User: What is the target, and where does the nanobody sit on it?

Expert: It is a PadR family transcriptional regulator from Mycobacteriaceae, possibly just one domain. The site spans helices, strands and loops, mixing hydrophobic side chains with acidic and basic ones. Every structure and outcome here is a computational estimate, and none has been measured.

User: Here are the sequences, each numbered sequentially rather than by an antibody scheme.

Target: MDDSATLRGTELRYALTMYLLQHGPTSITDLIAALHEQGFAIVGHPPKSVSDALRWEMEHGRVYRRRRAVYAAWDDIPRATEYRIHQRVLTLREQAGRIRSEAGN

Starting nanobody: QVQLVESGGGLVRTGGSLRLSCAASGSTSSPPGAKWYRQAPGLQREWIATITSSGFTYYASSVEGRFTGSRENEETVYLYLNNLEPEDTAVYYCEVIFRRTREAYWGQGTQVTVSS

With this nanobody as the template, what about Phe56 to Leu and Tyr58 to Trp, in CDR2?

Expert: Phe56 packs on target Glu82, Tyr83 and His86. Tyr58 lies against target Met18, Leu21, Gln22 and His86, and hydrogen-bonds to Glu82. The mutant ranks about the same, so the template stays. Leu56 keeps only Glu82, while Trp58 loses that residue but covers the rest of the patch, suggesting another large ring can serve.

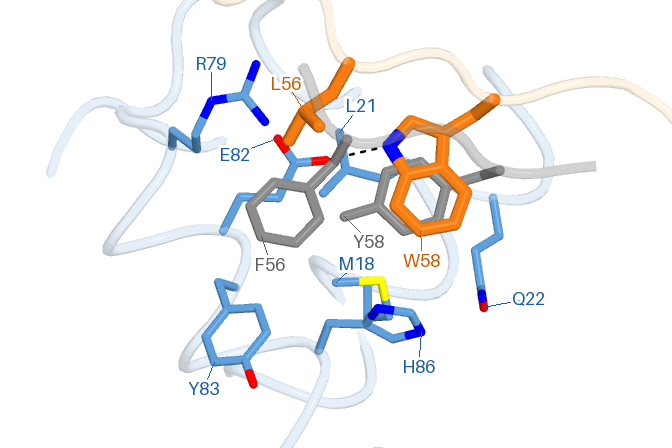
Tyr58 to Trp and Phe56 to Leu near target Met18, Leu21 and Glu82, with old side chains gray, new ones orange and target residues blue. Each close-up shows one of several predicted models, with close polar atoms joined by dashes; the text goes by what most predictions agree on, which may be fewer bonds.

User: And Tyr58 to His alone?

Expert: Tyr58 spans the helical patch from target Met18 to His86. This ranks worse. His58 still hydrogen-bonds to target Glu82 and touches Leu21 and Gln22, but loses Met18 and His86. The smaller, more polar ring probably covers too little surface.

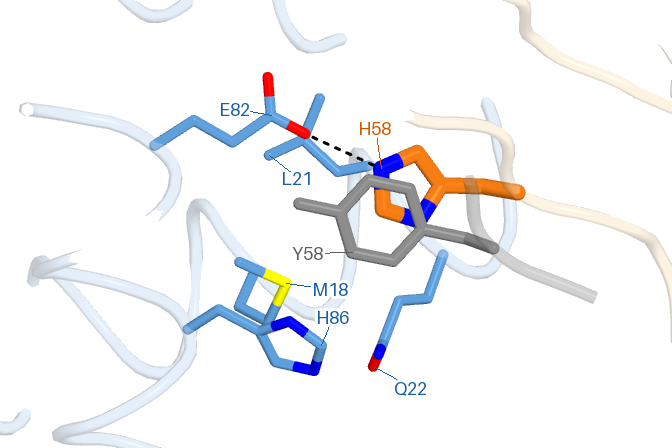
Tyr58 to His beside target Met18, Leu21, Gln22 and Glu82.

User: Thr50 to Val with Tyr58 to Thr?

Expert: Thr50, in CDR2, hydrogen-bonds to the backbone of target Leu21, next to Tyr58's patch. The pair ranks far worse, with no reliable pose. Losing the ring is a plausible cause, though Val50 also removes a hydroxyl.

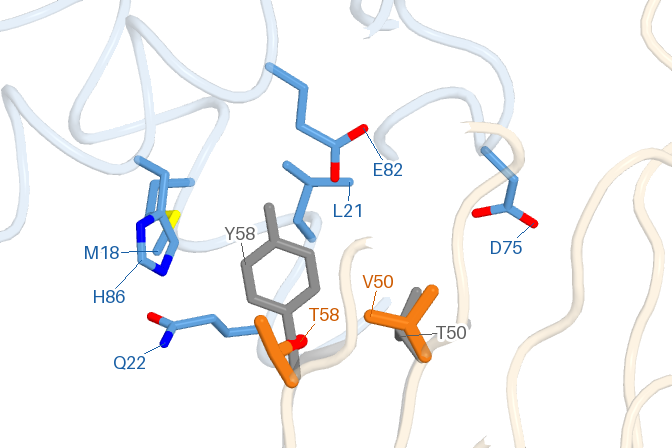
Tyr58 to Thr and Thr50 to Val, overlaid on the template's pose near target Leu21 and Glu82.

User: How about Ser54 to Asp and Arg102 to Glu?

Expert: Ser54, in CDR2, hydrogen-bonds to the backbone of target Ile77 and Arg79, and Arg102, in CDR3, rests on target Trp74. The ranking is essentially unchanged. Asp54 holds Arg79 but not Ile77, and Glu102 finds no lasting partner, so neither original side chain seems essential.

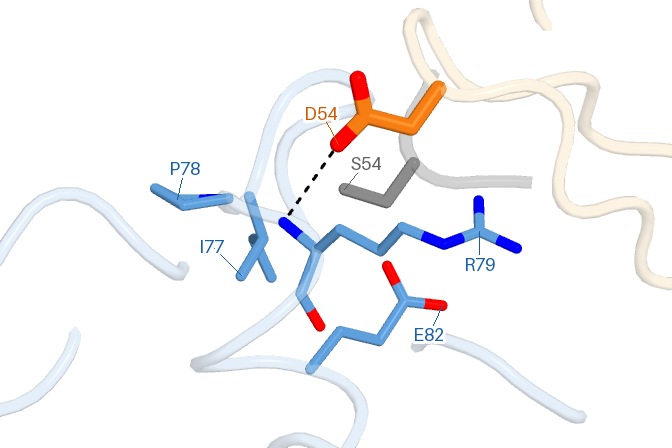
Ser54 to Asp beside target Ile77 and Arg79.

User: Ser53 to Ala?

Expert: This CDR2 serine hydrogen-bonds to the backbone of target Asp75 and packs on Asp76. The mutant ranks level with the template. Ala53 keeps the packing and the backbone-to-backbone bond, so the hydroxyl looks dispensable.

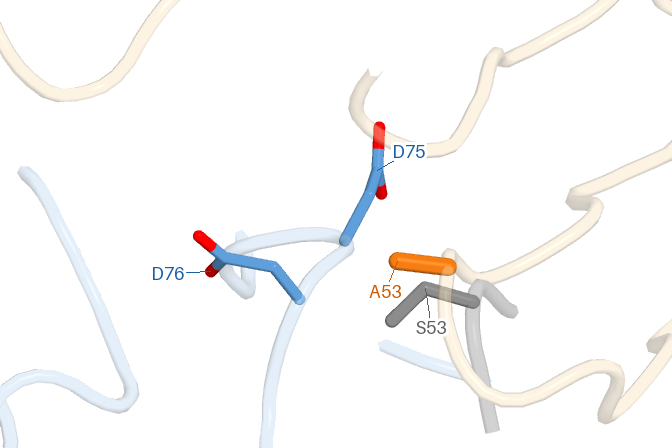
Ser53 to Ala beside target Asp75 and Asp76.

User: What does Arg99 to Lys do?

Expert: Arg99, in CDR3, forms a salt bridge with target Asp76, hydrogen-bonds to the Gly61 backbone and leans on Trp74. The mutant ranks better and becomes the template. Lys99 keeps all of that and adds packing on Asp76, so the slimmer cation may fit more snugly. Contacts also shift elsewhere, with framework Tyr37 and Trp47 settling on target Pro25.

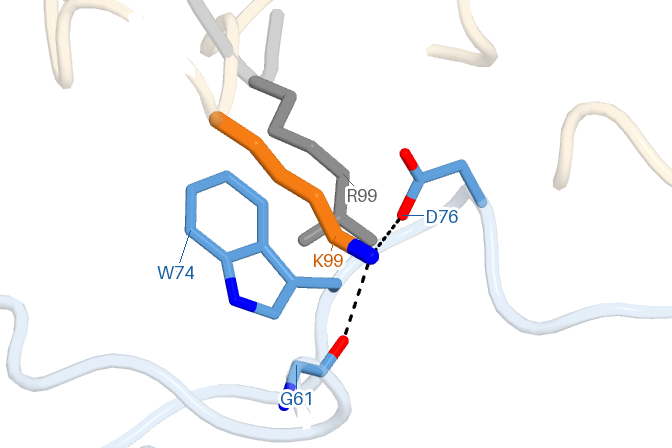
Arg99 to Lys among target Gly61, Trp74 and Asp76.

User: Tyr58 to Phe with Glu95 to Lys?

Expert: Tyr58's hydroxyl can donate the hydrogen bond to target Glu82, and Glu95, in CDR3, pairs with target Arg66. This ranks far worse, and no convincing pose emerges. Putting lysine opposite arginine likely causes repulsion, but the missing hydroxyl may contribute.

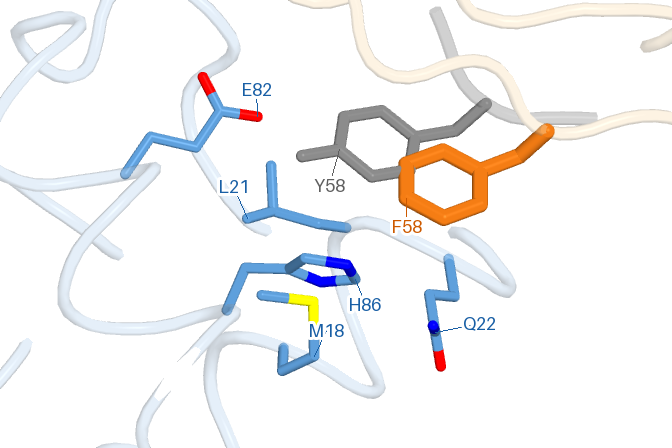
Tyr58 to Phe near target Leu21, Gln22 and Glu82.

User: Gly33 to His with Phe56 to Ile?

Expert: Gly33, in CDR1, grazes target Asp75, while Phe56 packs on target Glu82 and Tyr83. The result is a far worse ranking and an unresolved pose. There may be no room for histidine at 33, though the mutations are not tested separately.

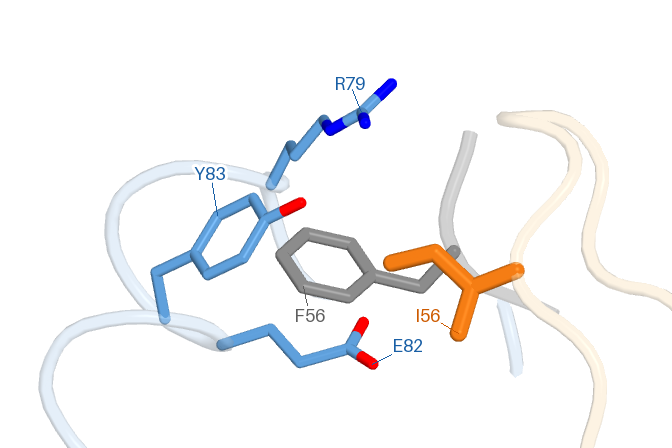
Phe56 to Ile near target Arg79, Glu82 and Tyr83.

User: What about Thr52 to Val, Tyr59 to Leu, Phe98 to Tyr and Arg102 to Lys?

Expert: In CDR2, Thr52 now packs on target Asp75 and Tyr59 brushes Gln22. In CDR3, Phe98 and Arg102 only skim target Trp74. Together they rank about the same, and none is kept. Val52 packs as threonine does, probably because their shapes match, and the others remain peripheral.

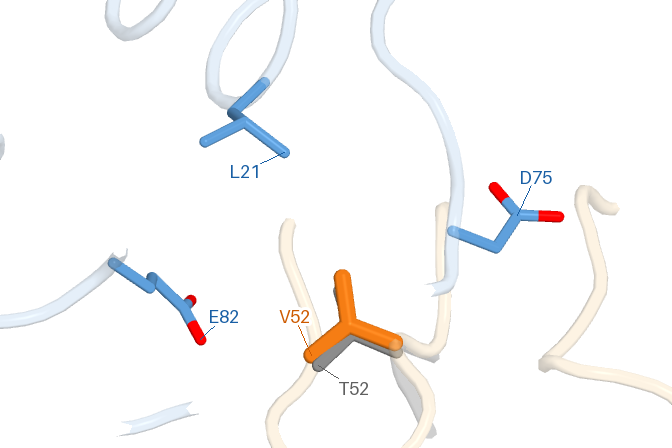
Thr52 to Val near target Leu21, Asp75 and Glu82.

User: Lys35 to Gln?

Expert: Lys35, in CDR1, hydrogen-bonds to the backbone of target Ala73. Replacing it ranks worse. Gln35 loses that bond and only hovers near target Tyr64, Arg66, Ala73 and Asp75. Lysine's reach and its charge beside Asp75 both probably help.

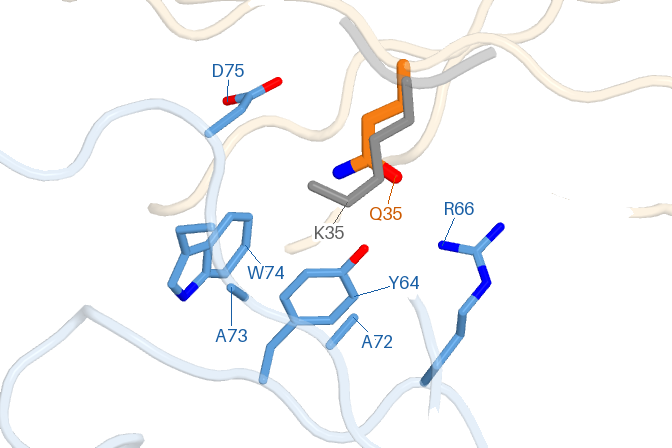
Lys35 to Gln near target Arg66, Ala73 and Asp75.

User: Thr52 to Ser with Tyr59 to Gln?

Expert: Thr52 sits against target Asp75, and Tyr59 is at the rim by Gln22. The mutant ranks worse. Ser52 hardly reaches Asp75, whereas Gln59 is as marginal as tyrosine, which points tentatively to lost bulk at 52.

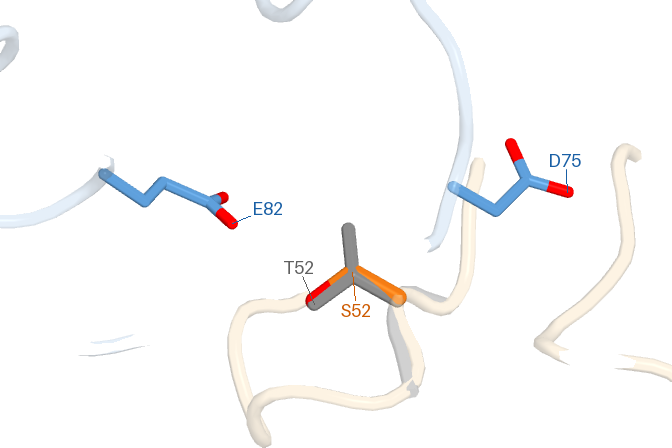
Thr52 to Ser near target Asp75 and Glu82.

User: Pro32 to Arg, Gly33 to Lys, Thr52 to Tyr and Phe98 to Tyr?

Expert: Pro32 and Gly33, in CDR1, lightly touch target Asp75, Thr52 packs on it, and Phe98 skirts Trp74. This combination ranks far worse, without a dependable pose. Large side chains converging on Asp75 could crowd it, however attractive the added positive charge looks.

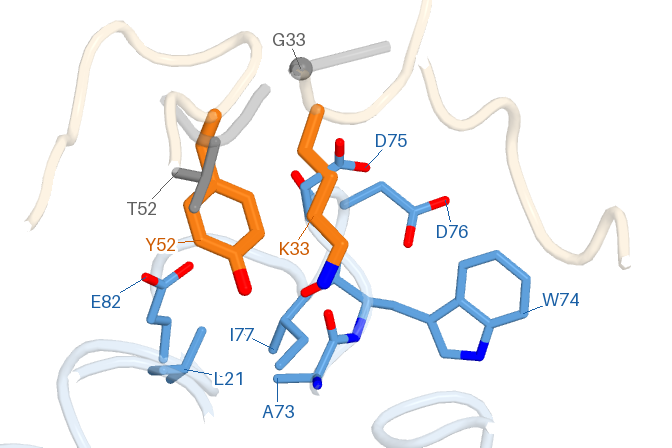
Thr52 to Tyr and Gly33 to Lys, overlaid on the template's pose near target Leu21 and Asp75.

User: And Thr52 to Leu with Phe98 to Tyr?

Expert: Again, Thr52 packs on target Asp75 and Phe98 scarcely meets Trp74. The pair ranks better, and both mutations enter the template. Leu52 keeps Asp75 and extends to target Leu21, while Tyr98 makes no persistent contact. The added hydrophobic contact is a plausible explanation, although Leu52 is not tested alone.

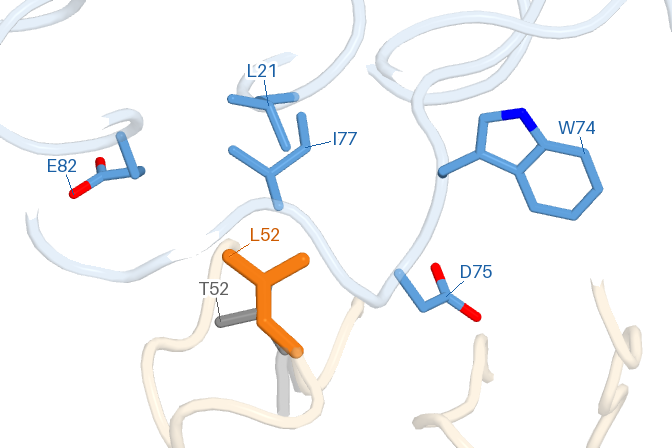
Thr52 to Leu between target Leu21 and Asp75.

User: Pro32 to Ala?

Expert: Pro32 has only a glancing contact with target Asp75. The ranking holds steady, and proline stays. Ala32 packs on target Trp74 and Asp76 and gains a backbone hydrogen bond to Asp76, but the binder's Leu52 slips off target Leu21. These changes may cancel.

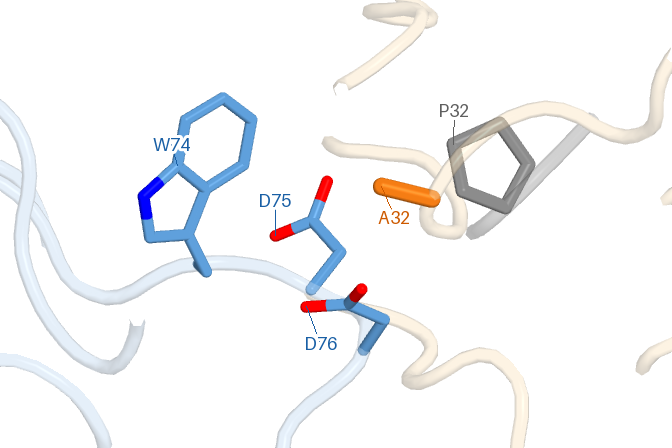
Pro32 to Ala beside target Trp74, Asp75 and Asp76.

User: Ile97 to Val?

Expert: Ile97, in CDR3, packs on target Tyr64 and Trp74. The mutant ties with the template and is not adopted. Val97 touches both rings, so isoleucine's extra carbon appears unnecessary.

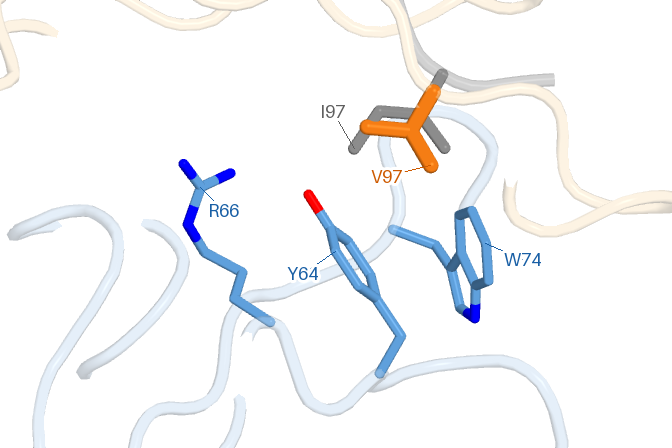
Ile97 to Val against target Tyr64 and Trp74.

User: Pro32 to Arg with Lys99 to Tyr?

Expert: Pro32 borders target Asp75, and Lys99 links target Gly61, Trp74 and Asp76. This ranks far worse. Both new residues pack on Asp76, but the salt bridge, the Gly61 bond and position 99's contact with Trp74 vanish. Those losses probably matter, though Arg32 may share the blame.

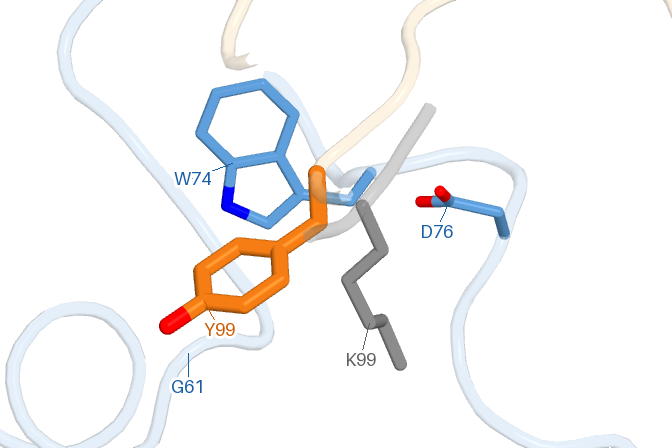
Lys99 to Tyr near target Gly61, Trp74 and Asp76, with the template overlaid on the new pose.

User: Ala34 to Val, Phe56 to Ile, Ile97 to Val and Arg102 to Met?

Expert: Ala34, in CDR1, hydrogen-bonds through its backbone to target Asp75, and Phe56 now packs on target Arg79 and Glu82. Ile97 touches target Tyr64 and Trp74, and Arg102 packs on Trp74. The mutant ranks better, making it the new template. Val34 loses the bond, Ile56 and Val97 keep their predecessors' partners, and Met102 reaches both rings. A flexible, nonpolar side chain may suit that aromatic surface, but no single mutation can be credited. Tolerance of Ile56 here also casts suspicion on His33 in the earlier pairing.

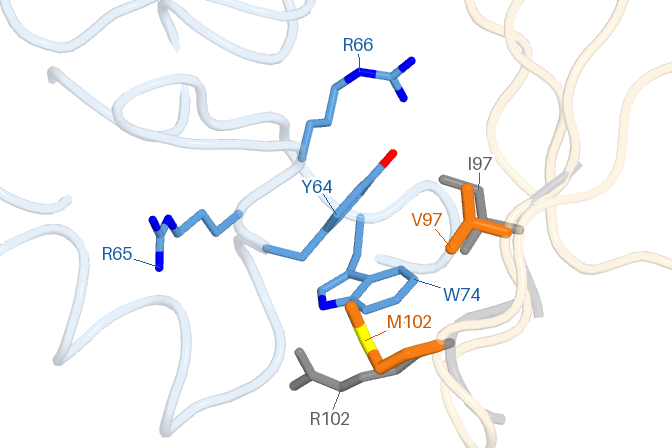
Ile97 to Val and Arg102 to Met against target Tyr64 and Trp74.

User: Lys99 to Ile with Met102 to Ile?

Expert: Lys99 still bridges to target Asp76 and bonds to Gly61, while Met102 covers target Tyr64 and Trp74. The mutant ranks far worse and has no trustworthy pose. Isoleucine cannot supply lysine's polar interactions, the likely problem, though branching at 102 might also hurt.

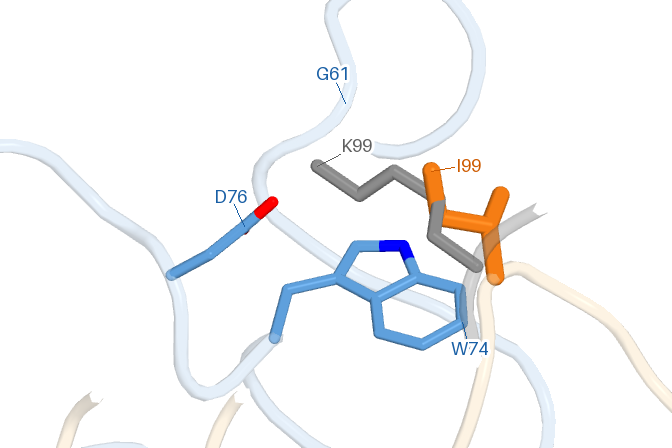
Lys99 to Ile, overlaid on the template's pose near target Gly61, Trp74 and Asp76.

User: Which design comes out best overall?

Expert: It carries Ala34 to Val, Thr52 to Leu, Phe56 to Ile, Ile97 to Val, Phe98 to Tyr, Arg99 to Lys and Arg102 to Met. It ranks far better than the start, with a confidently predicted interface.

Final nanobody: QVQLVESGGGLVRTGGSLRLSCAASGSTSSPPGVKWYRQAPGLQREWIATILSSGITYYASSVEGRFTGSRENEETVYLYLNNLEPEDTAVYYCEVVYKRTMEAYWGQGTQVTVSS

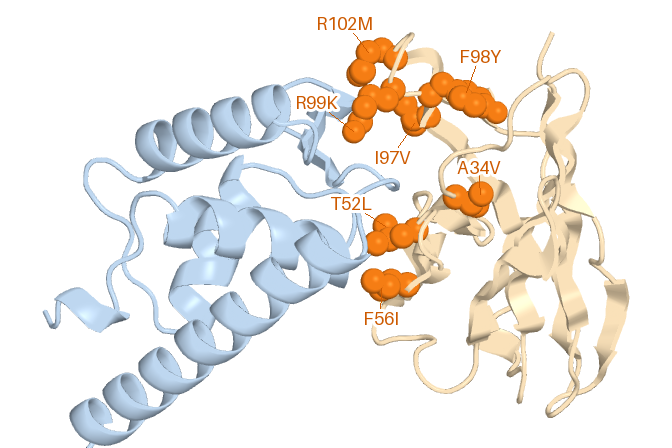
The final complex, with the target pale blue, the binder pale orange and side chains that differ from the start as orange spheres.

User: So what does this target want from a binder?

Expert: The predictions favor well-placed charges around a hydrophobic center. That means binder Lys99 against target Asp76 and Gly61, binder Lys35 at target Ala73 and Asp75, and binder Glu95 opposite target Arg66.

For packing, they favor a large aromatic at binder position 58, by target Leu21, Gln22 and Glu82, and a medium aliphatic such as leucine at 52, between target Leu21 and Asp75. Nonpolar residues at binder positions 97 and 102 suit target Tyr64 and Trp74, while framework Tyr37 and Trp47 cover target Pro25. Binder positions 53 and 54 bond largely through their backbones and tolerate some change, as does the side chain at 56.

The predictions disfavor shrinking binder residue 58 or neutralizing Lys35. Judging from combined mutations, it also seems best to avoid removing the charge at 99, reversing it at 95, putting serine or tyrosine at 52, or adding bulk at 32 and 33.